# Mutating a nanobody against a muconolactone Delta-isomerase family protein

The target is a muconolactone Delta-isomerase family protein from Actinomycetes.

Target sequence: MEFLVRLETQLPATMSPAERNALLERESAQGRELRRDGVIKAIWRLPGRLANVGIWTVDGAEALHSALASLPAWPWMTVTVTTLAAHPLMSDETQQSSPGARPPAEVPQKSACRILPGQSACCDSR

Starting nanobody, numbered sequentially along the chain: DVQLQASGGGSVQAGGSLRLSCVASQNIYSLAAMGWYRQVPGSQRERVALIISDSTKYAGSVEGRFTISRDNAKNSIYLQMNNLKPEDSAVYYCRALSARQYWGQGTQVTVSS

This is the structural model for those sequences.
């Protein structure tokens, strides 16, 4: 299943700069692991805030919760989740066969990773 | 806590096949990711195969020879290893990602010439 995940982190004012920097470094390290695993398919920074929005791929809501809870900043995060479903326009494009035509070229999510226009990252190459 | 029990290792001649199994102590639907890693002494663990939902991914060195699969009813993942080569000899580990990473005990795979 795919989820549109928006998260924002509000760290306590009593956290020292050293503690904040150490936490954010651990957060980045775990984020990279989630990228390598393919859990975070794509992610964008939201300018002006300690926040991001991304496409997360897991089996369901329990798996998503586990992945979010693996982030070191979890206690200070506010998370909004929107469940995504396949859109018929994408199915129509892949099923359409014209005489002498092939389905539109695409990067299979299972066998190859490639950065496409409109995608910010490939989970395994980064 | 998630406990993982790996099995199915052994000795085989080059060109042979083995199937590894890993049983999780909880419903694998609740896990963020699962996969197989391997390690040769003196080296870091290497990712071999990953499975998330309907998506699979393989190391280039094993693609076309190894197949990862899962059986949700048995809380298990599998690694079917075909056309084994001496360089596939390693300790193989099952891994699960939840609120933290969990590792099974290794299972030795030895491929002789």
């Amino acid at each position: 299943m795919e989820f549109l995940v928006r998260l924002e982190t509000q760290l306590p004012a009593t956290m020292s700069p050293a503690e904040r920097n150490a936490l954010l470094e651990r957060e980045s390290a775990q984020g990279r692991e989630l990228r390598r695993d393919g859990v975070i398919k794509a992610i964008w920074r939201l300018p002006g805030r300690l926040a991001n929005v991304g496409i997360w791929t897991v089996d369901g809501a329990e798996a998503l919760h586990s992945a979010l809870a693996s982030l070191p900043a979890w206690p200070w995060m506010t998370v909004t989740v929107t469940t995504l479903a396949a859109h018929p326009l994408m199915s129509d494009e892949t099923q359409q066969s014209s005489p002498g035509a092939r389905p539109p070229a695409e990067v299979p999510q299972k066998s190859a990773c490639r950065i496409l226009p409109g995608q910010s990252a490939c989970c395994d190459s980064r | 806590d998630v406990q993982l029990q790996a099995s199915g290792g052994g000795s085989v001649q080059a060109g042979g096949s083995l199937r590894l199994s890993c049983v999780a102590s909880q419903n694998i639907y609740s896990l963020a990711a699962m996969g197989w890693y391997r390690q040769v002494p003196g080296s870091q663990r290497e990712r071999v195969a990953l499975i998330i939902s309907d998506s699979t991914k393989y190391a280039g060195s094993v693609e076309g020879r190894f197949t990862i699969s899962r059986d949700n009813a048995k809380n298990s993942i599998y690694l079917q290893m075909n056309n084994l080569k001496p360089e596939d000899s390693a300790v193989y580990y099952c891994r699960a990602l939840s609120a933290r990473q969990y590792w099974g005990q290794g299972t030795q795979v030895t491929v002789s010439s």

All structures and binding changes here are computational predictions, and none is confirmed by measurement.

## Design 1: isoleucine 52 to tyrosine

Consider mutating isoleucine 52 to tyrosine in CDR2 of the starting nanobody, our first template. Does it raise, lower, or preserve binding?

Prediction: It lowers it greatly. Ile52 rests against the target's Asp37, Gly38 and Val39, where a helix gives way to a loop. With tyrosine, no reliable binding arrangement emerges, perhaps because the ring needs too much room. The template stays.

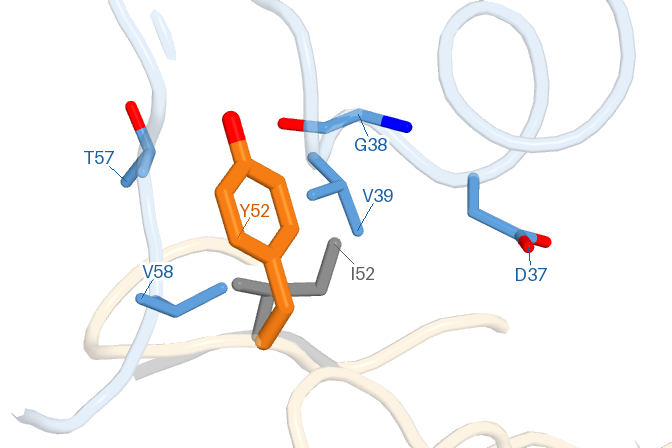
Isoleucine 52 to tyrosine, overlaid on the template's pose near target Asp37, Gly38 and Val39, with the old side chain gray, the new one orange and target residues blue. Dashes in these pictures mark polar contacts in a single prediction; the description keeps to bonds found in a majority of the models.

## Design 2: leucine 31 to phenylalanine

Is the leucine 31 to phenylalanine variant a poorer binder than the template?

Prediction: No, it is a better binder, and becomes the template. Either side chain at this CDR1 position only grazes the target's Asp59 and Ala63, and the binder's Ala33 loses its contact with target Asp37. The contacts do not explain the gain.

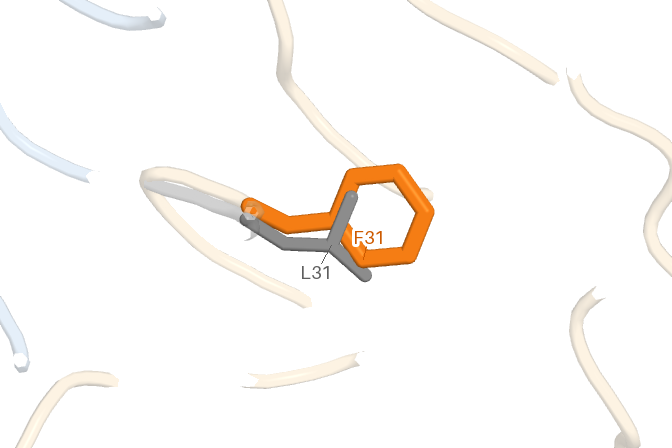
Leucine 31 to phenylalanine, with no target residue near enough to draw.

## Design 3: serine 53 to glycine

Is serine 53 to glycine, in CDR2, a gain-of-affinity mutation?

Prediction: No, it reduces affinity. Ser53 hydrogen-bonds to the backbone of the target's Met1, while glycine merely brushes target Asp59. Removing the side chain probably costs contact and loosens the loop. The template keeps serine.

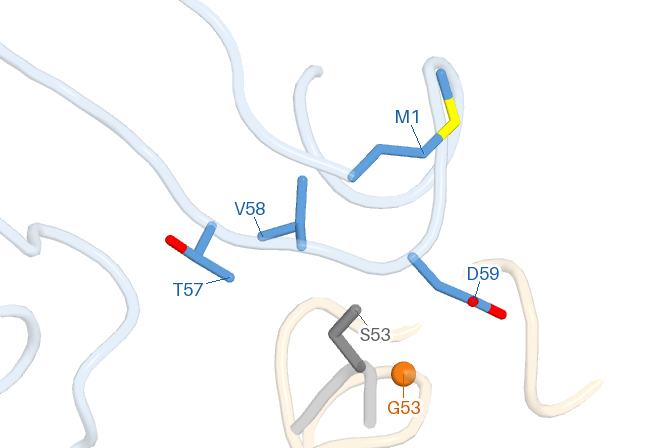
Serine 53 to glycine beside target Met1, Thr57, Val58 and Asp59.

## Design 4: serine 53 to alanine, alanine 99 to threonine

Consider serine 53 to alanine with alanine 99 to threonine. Does the pair raise, lower, or preserve binding?

Prediction: It roughly preserves it. Ala53 gives up the hydrogen bond to target Met1 but sits against target Asp59. In CDR3, Thr99 touches the target's Ala69, as alanine does. Unlike glycine, alanine offers a methyl group, which may compensate for the missing bond. Neither mutation is kept.

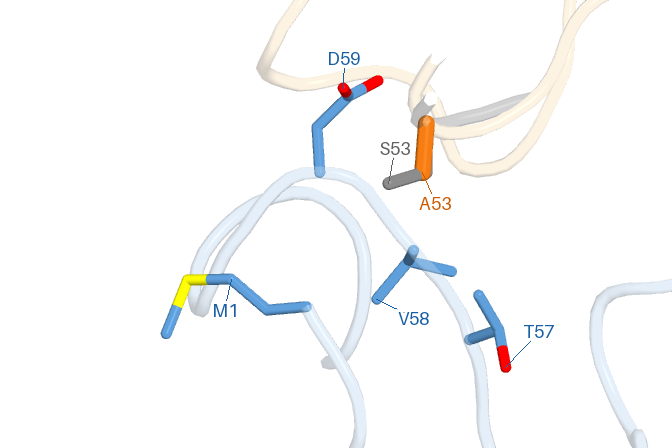
Serine 53 to alanine beside target Met1, Thr57, Val58 and Asp59.

## Design 5: isoleucine 52 to glycine, alanine 99 to threonine

Does combining isoleucine 52 to glycine with alanine 99 to threonine make a poorer binder?

Prediction: No, a better one, and both mutations enter the template. Gly52 gives up isoleucine's packing against target Gly38 and Val39 and only skims Asp37. Its neighbor Ser53 now reaches the target's strand, touching Thr57 and hydrogen-bonding to the Val58 backbone. Position 99 moves from target Ala69 to Ser66.

The binder's Ala33 regains target Asp37, while its Ser30 loses a hydrogen bond and its Arg47 loses both a hydrogen bond and a salt bridge. Less bulk may let CDR2 settle against the strand, though neither mutation is tested alone.

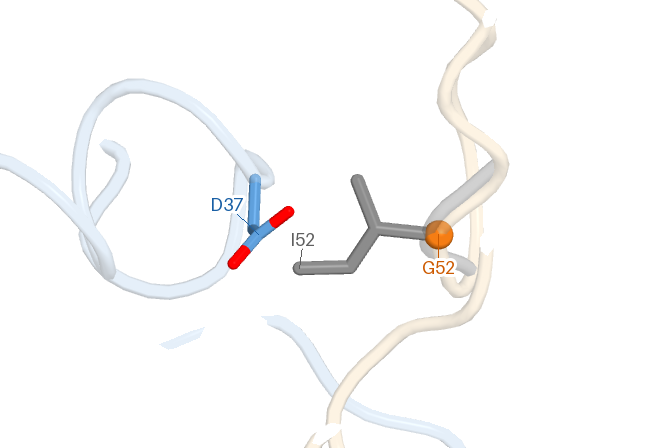
Isoleucine 52 to glycine near target Asp37, with the earlier binder overlaid on the new pose.

## Design 6: serine 53 to alanine, threonine 56 to histidine, leucine 97 to arginine

Do serine 53 to alanine, threonine 56 to histidine and leucine 97 to arginine together bring a gain of affinity?

Prediction: Yes, affinity improves, and all three are carried forward. In CDR3, Leu97 makes only glancing contact with the target helix. Arg97 forms salt bridges with its Glu33 and Asp37 and lies against its Leu34, a natural fit for a long, positively charged side chain.

Ala53 sheds serine's hydrogen bonds but still contacts target Val58 and Asp59. Position 56, in CDR2, has no lasting contact before or after. The framework's Arg47 recovers its hydrogen bond to the backbone of target Arg36. The salt bridges are a plausible source of the gain, but the mutations are not separated.

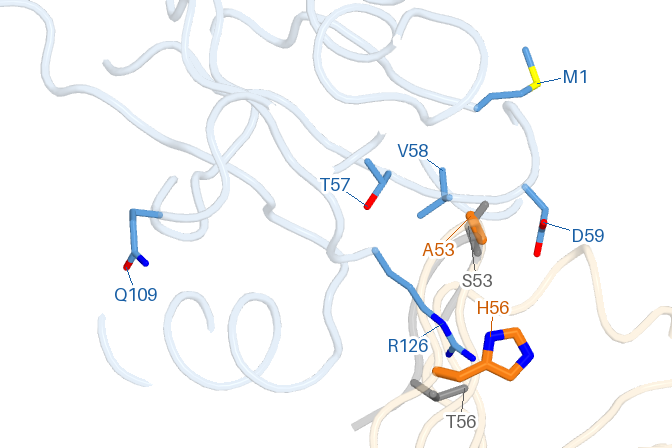
Serine 53 to alanine and threonine 56 to histidine, with target residues including Met1, Thr57, Val58 and Asp59.

## Design 7: serine 30 to glutamate, leucine 50 to serine, alanine 53 to phenylalanine

Consider serine 30 to glutamate, leucine 50 to serine and alanine 53 to phenylalanine. Do they raise, lower, or preserve binding?

Prediction: They lower it sharply. In CDR1, Ser30 touches target Glu62, so glutamate brings two negative charges together. In CDR2, Ser50 adds a hydrogen bond to target Asp37, which leucine simply leans on, and Phe53 extends the contact to target Met1. The binder's Arg97, however, loses its hold on target Asp37 and Leu34. Repulsion and that loss may outweigh the additions. The template stays.

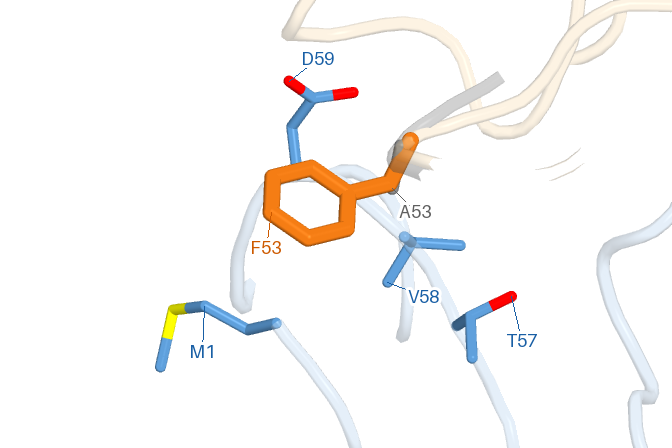
Alanine 53 to phenylalanine beside target Met1, Thr57, Val58 and Asp59.

## Design 8: alanine 53 to leucine, arginine 97 to lysine

Is the variant with alanine 53 to leucine and arginine 97 to lysine a poorer binder than the template?

Prediction: Yes, much poorer, so both are dropped. The modelled complex is too uncertain to interpret. Leucine may crowd target Val58 and Asp59, where alanine fits, or lysine may fail to span target Glu33 and Asp37 as arginine does.

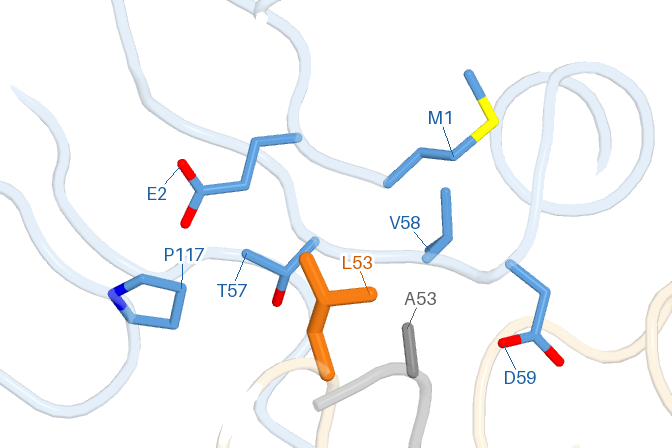
Alanine 53 to leucine, with target residues including Met1, Val58 and Asp59.

## Design 9: arginine 97 to phenylalanine

Is arginine 97 to phenylalanine a gain-of-affinity mutation?

Prediction: No, affinity falls steeply, and no dependable pose remains. Phenylalanine could in principle pack against target Leu34, but it cannot replace the salt bridges to Glu33 and Asp37. This single mutation suggests that the template relies on them, and arginine stays.

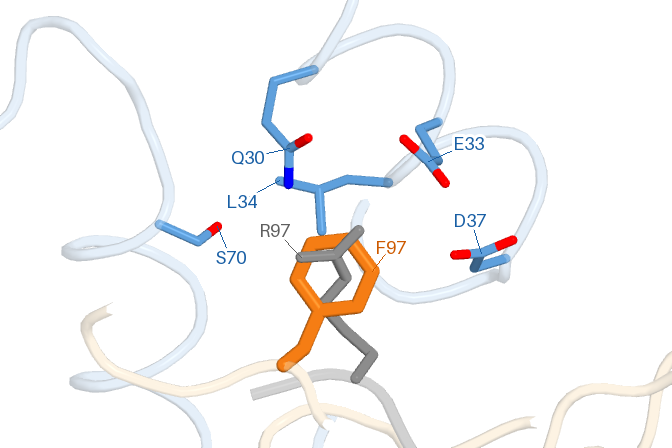
Arginine 97 to phenylalanine near target Glu33, Leu34 and Asp37.

## Design 10: alanine 53 to arginine, threonine 99 to serine

Consider alanine 53 to arginine with threonine 99 to serine. Is binding raised, lowered, or preserved?

Prediction: It is greatly lowered, with no trustworthy placement of the binder. Arginine might seem a good partner for target Asp59, but it may not fit the space alanine occupies. Serine also removes a methyl group from Thr99, which in this template touches target Ala69. Neither is kept.

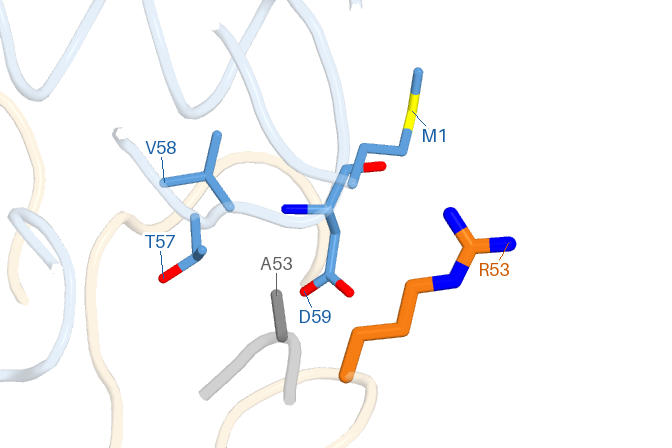
Alanine 53 to arginine, overlaid on the template's pose near target Met1, Val58 and Asp59.

## Design 11: glycine 52 to isoleucine, arginine 97 to glycine, threonine 99 to isoleucine

Do glycine 52 to isoleucine, arginine 97 to glycine and threonine 99 to isoleucine make a poorer binder?

Prediction: Yes, a far poorer one, whose position on the target is unresolved. Bulk returns at position 52, where glycine has no stable contact, and grows at position 99, beside target Ala69. Losing Arg97's salt bridges could be enough by itself, so little can be concluded about either isoleucine. The template stays.

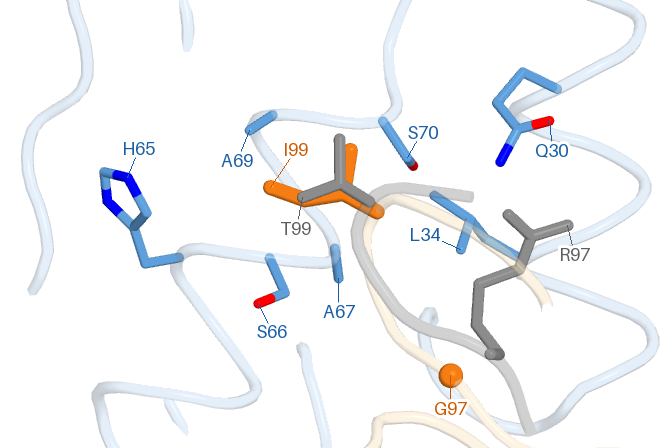
Threonine 99 to isoleucine and arginine 97 to glycine, overlaid on the template's pose near target Leu34, Ser66 and Ala69.

## Design 12: aspartate 54 to isoleucine, arginine 95 to lysine

Do aspartate 54 to isoleucine and arginine 95 to lysine together increase affinity?

Prediction: No, they reduce it greatly. In CDR2, Asp54 touches target Thr57 and lies near the like-charged Glu2. Isoleucine removes that repulsion and packs against both. In CDR3, Lys95 retains arginine's salt bridge to target Asp37. These contacts look favorable and do not explain the loss, though the binder does shift on the target. Both mutations are discarded.

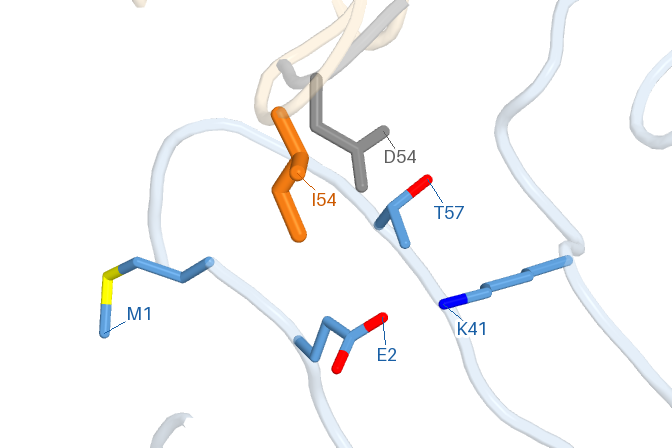
Aspartate 54 to isoleucine near target Met1, Glu2, Lys41 and Thr57.

## Design 13: leucine 50 to phenylalanine, alanine 53 to serine

Consider leucine 50 to phenylalanine with alanine 53 to serine. Do they raise, lower, or preserve binding?

Prediction: They lower it. Phe50 touches target Gly38 as well as Asp37, and Ser53 restores hydrogen bonds to target Asp59 and the backbones of Met1 and Val58. Despite these additions, the binder changes position, possibly to accommodate the ring. The template stays.

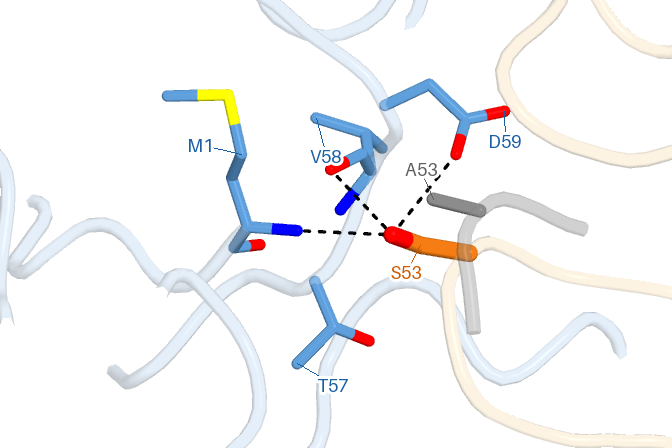
Alanine 53 to serine beside target Met1, Thr57, Val58 and Asp59.

## Design 14: arginine 95 to lysine

Is the arginine 95 to lysine variant a poorer binder than the template?

Prediction: Yes, far poorer, so arginine stays. The salt bridge to target Asp37 survives, but the binder's Ser98 loses its hydrogen bond to target Ser66. Charge alone seems insufficient, and arginine's broad, flat end may help position CDR3. This mutation could also account for the loss in design 12.

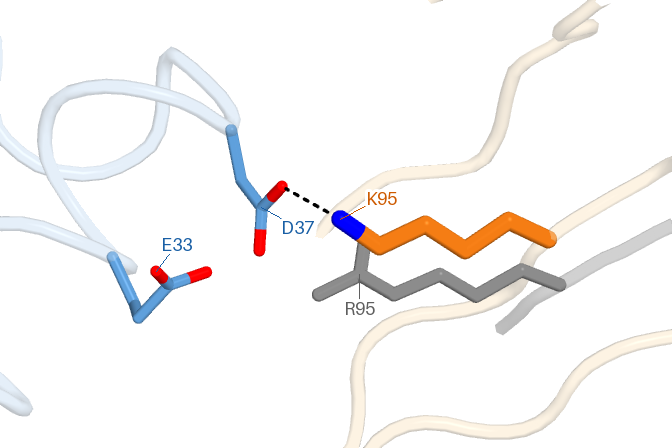
Arginine 95 to lysine near target Glu33 and Asp37.

## Design 15: leucine 50 to isoleucine, arginine 95 to tyrosine

Do leucine 50 to isoleucine and arginine 95 to tyrosine bring a gain of affinity?

Prediction: No, affinity is about unchanged, and the template stays. Ile50 contacts target Asp37 as leucine does. Tyr95 replaces the salt bridge with a hydrogen bond and packing against the same aspartate. The binder's Ala32 gains contact with target Val39, while its Arg47 swaps a backbone hydrogen bond for an approach to the like-charged target Arg36. In this pairing, a large, flat hydrogen-bond donor at position 95 appears to serve without a charge.

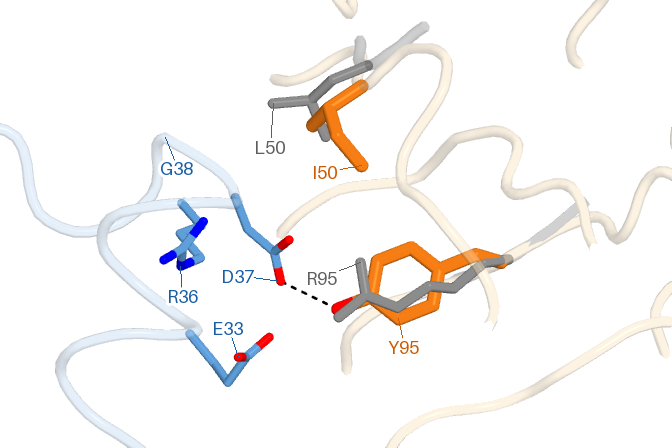
Leucine 50 to isoleucine and arginine 95 to tyrosine near target Glu33, Arg36, Asp37 and Gly38.

## Design 16: serine 30 to methionine, arginine 95 to asparagine

Consider serine 30 to methionine with arginine 95 to asparagine. Is binding raised, lowered, or preserved?

Prediction: It is sharply lowered, and no convincing complex forms. Methionine may crowd target Glu62, which serine touches, and asparagine may be too short to reach target Asp37. Either could be responsible, and neither is kept.

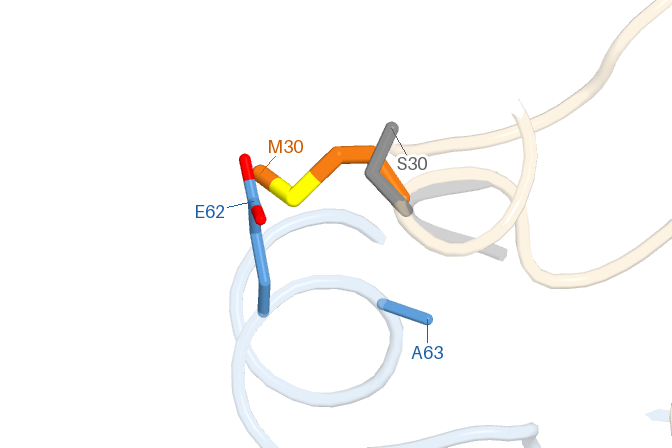
Serine 30 to methionine, overlaid on the template's pose near target Glu62 and Ala63.

## Design 17: serine 98 to isoleucine

Is the serine 98 to isoleucine variant a poorer binder than the template?

Prediction: Yes, much poorer, with no reliable pose. Ser98, in CDR3, hydrogen-bonds to Ser66 on a target helix. Isoleucine's side chain cannot make that bond and adds branched bulk, and both changes probably matter. Serine stays.

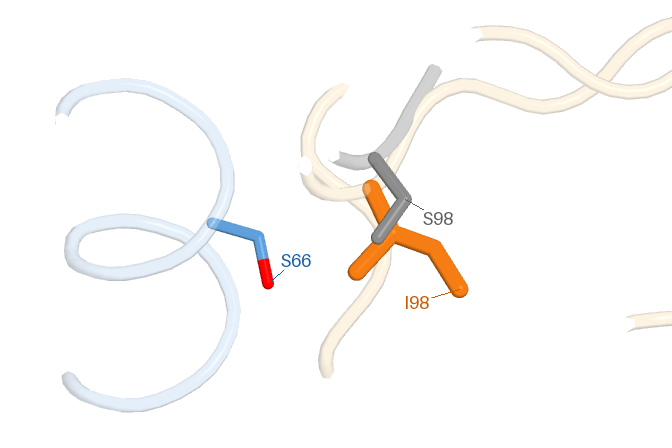
Serine 98 to isoleucine, overlaid on the template's pose near target Ser66.

## What the predictions favor for this target

The best overall is design 6, which carries Phe31, Gly52, Ala53, His56, Arg97 and Thr99. It is predicted to bind far better than the starting nanobody, with moderate confidence in its interface.

Final sequence: DVQLQASGGGSVQAGGSLRLSCVASQNIYSFAAMGWYRQVPGSQRERVALIGADSHKYAGSVEGRFTISRDNAKNSIYLQMNNLKPEDSAVYYCRARSTRQYWGQGTQVTVSS

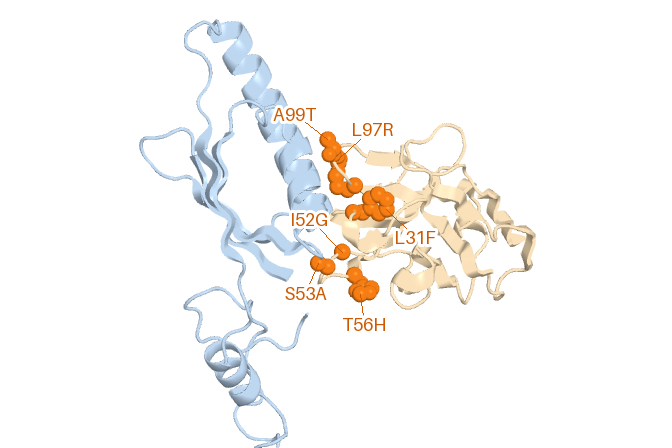
The final complex, with the target pale blue, the binder pale orange and the side chains that differ from the start as orange spheres.

The predictions favor arginines facing the target's acidic residues. The binder's Arg97 bridges target Glu33 and Asp37, its Arg95 also pairs with Asp37, and its framework Arg70 pairs with Asp59. Position 95 seems to need shape as well as polarity, since tyrosine is tolerated alongside Ile50 while lysine is not a substitute.

Around these charges, the models favor small binder residues: glycine at 52, alanine at 53 against target Val58 and Asp59, and serine at 30 beside target Glu62. Ser98 supplies a hydrogen bond to target Ser66, and Thr99 touches Ala69. Position 50 suits a medium aliphatic side chain against target Asp37. Phe31 helps in the predictions for reasons the contacts do not reveal.

The clearest mutations to avoid, each tested alone, are tyrosine at 52, glycine at 53, lysine at 95, phenylalanine at 97 and isoleucine at 98. Large side chains at 53 and a negative charge at 30 also look unfavorable, though that evidence comes only from combined mutations.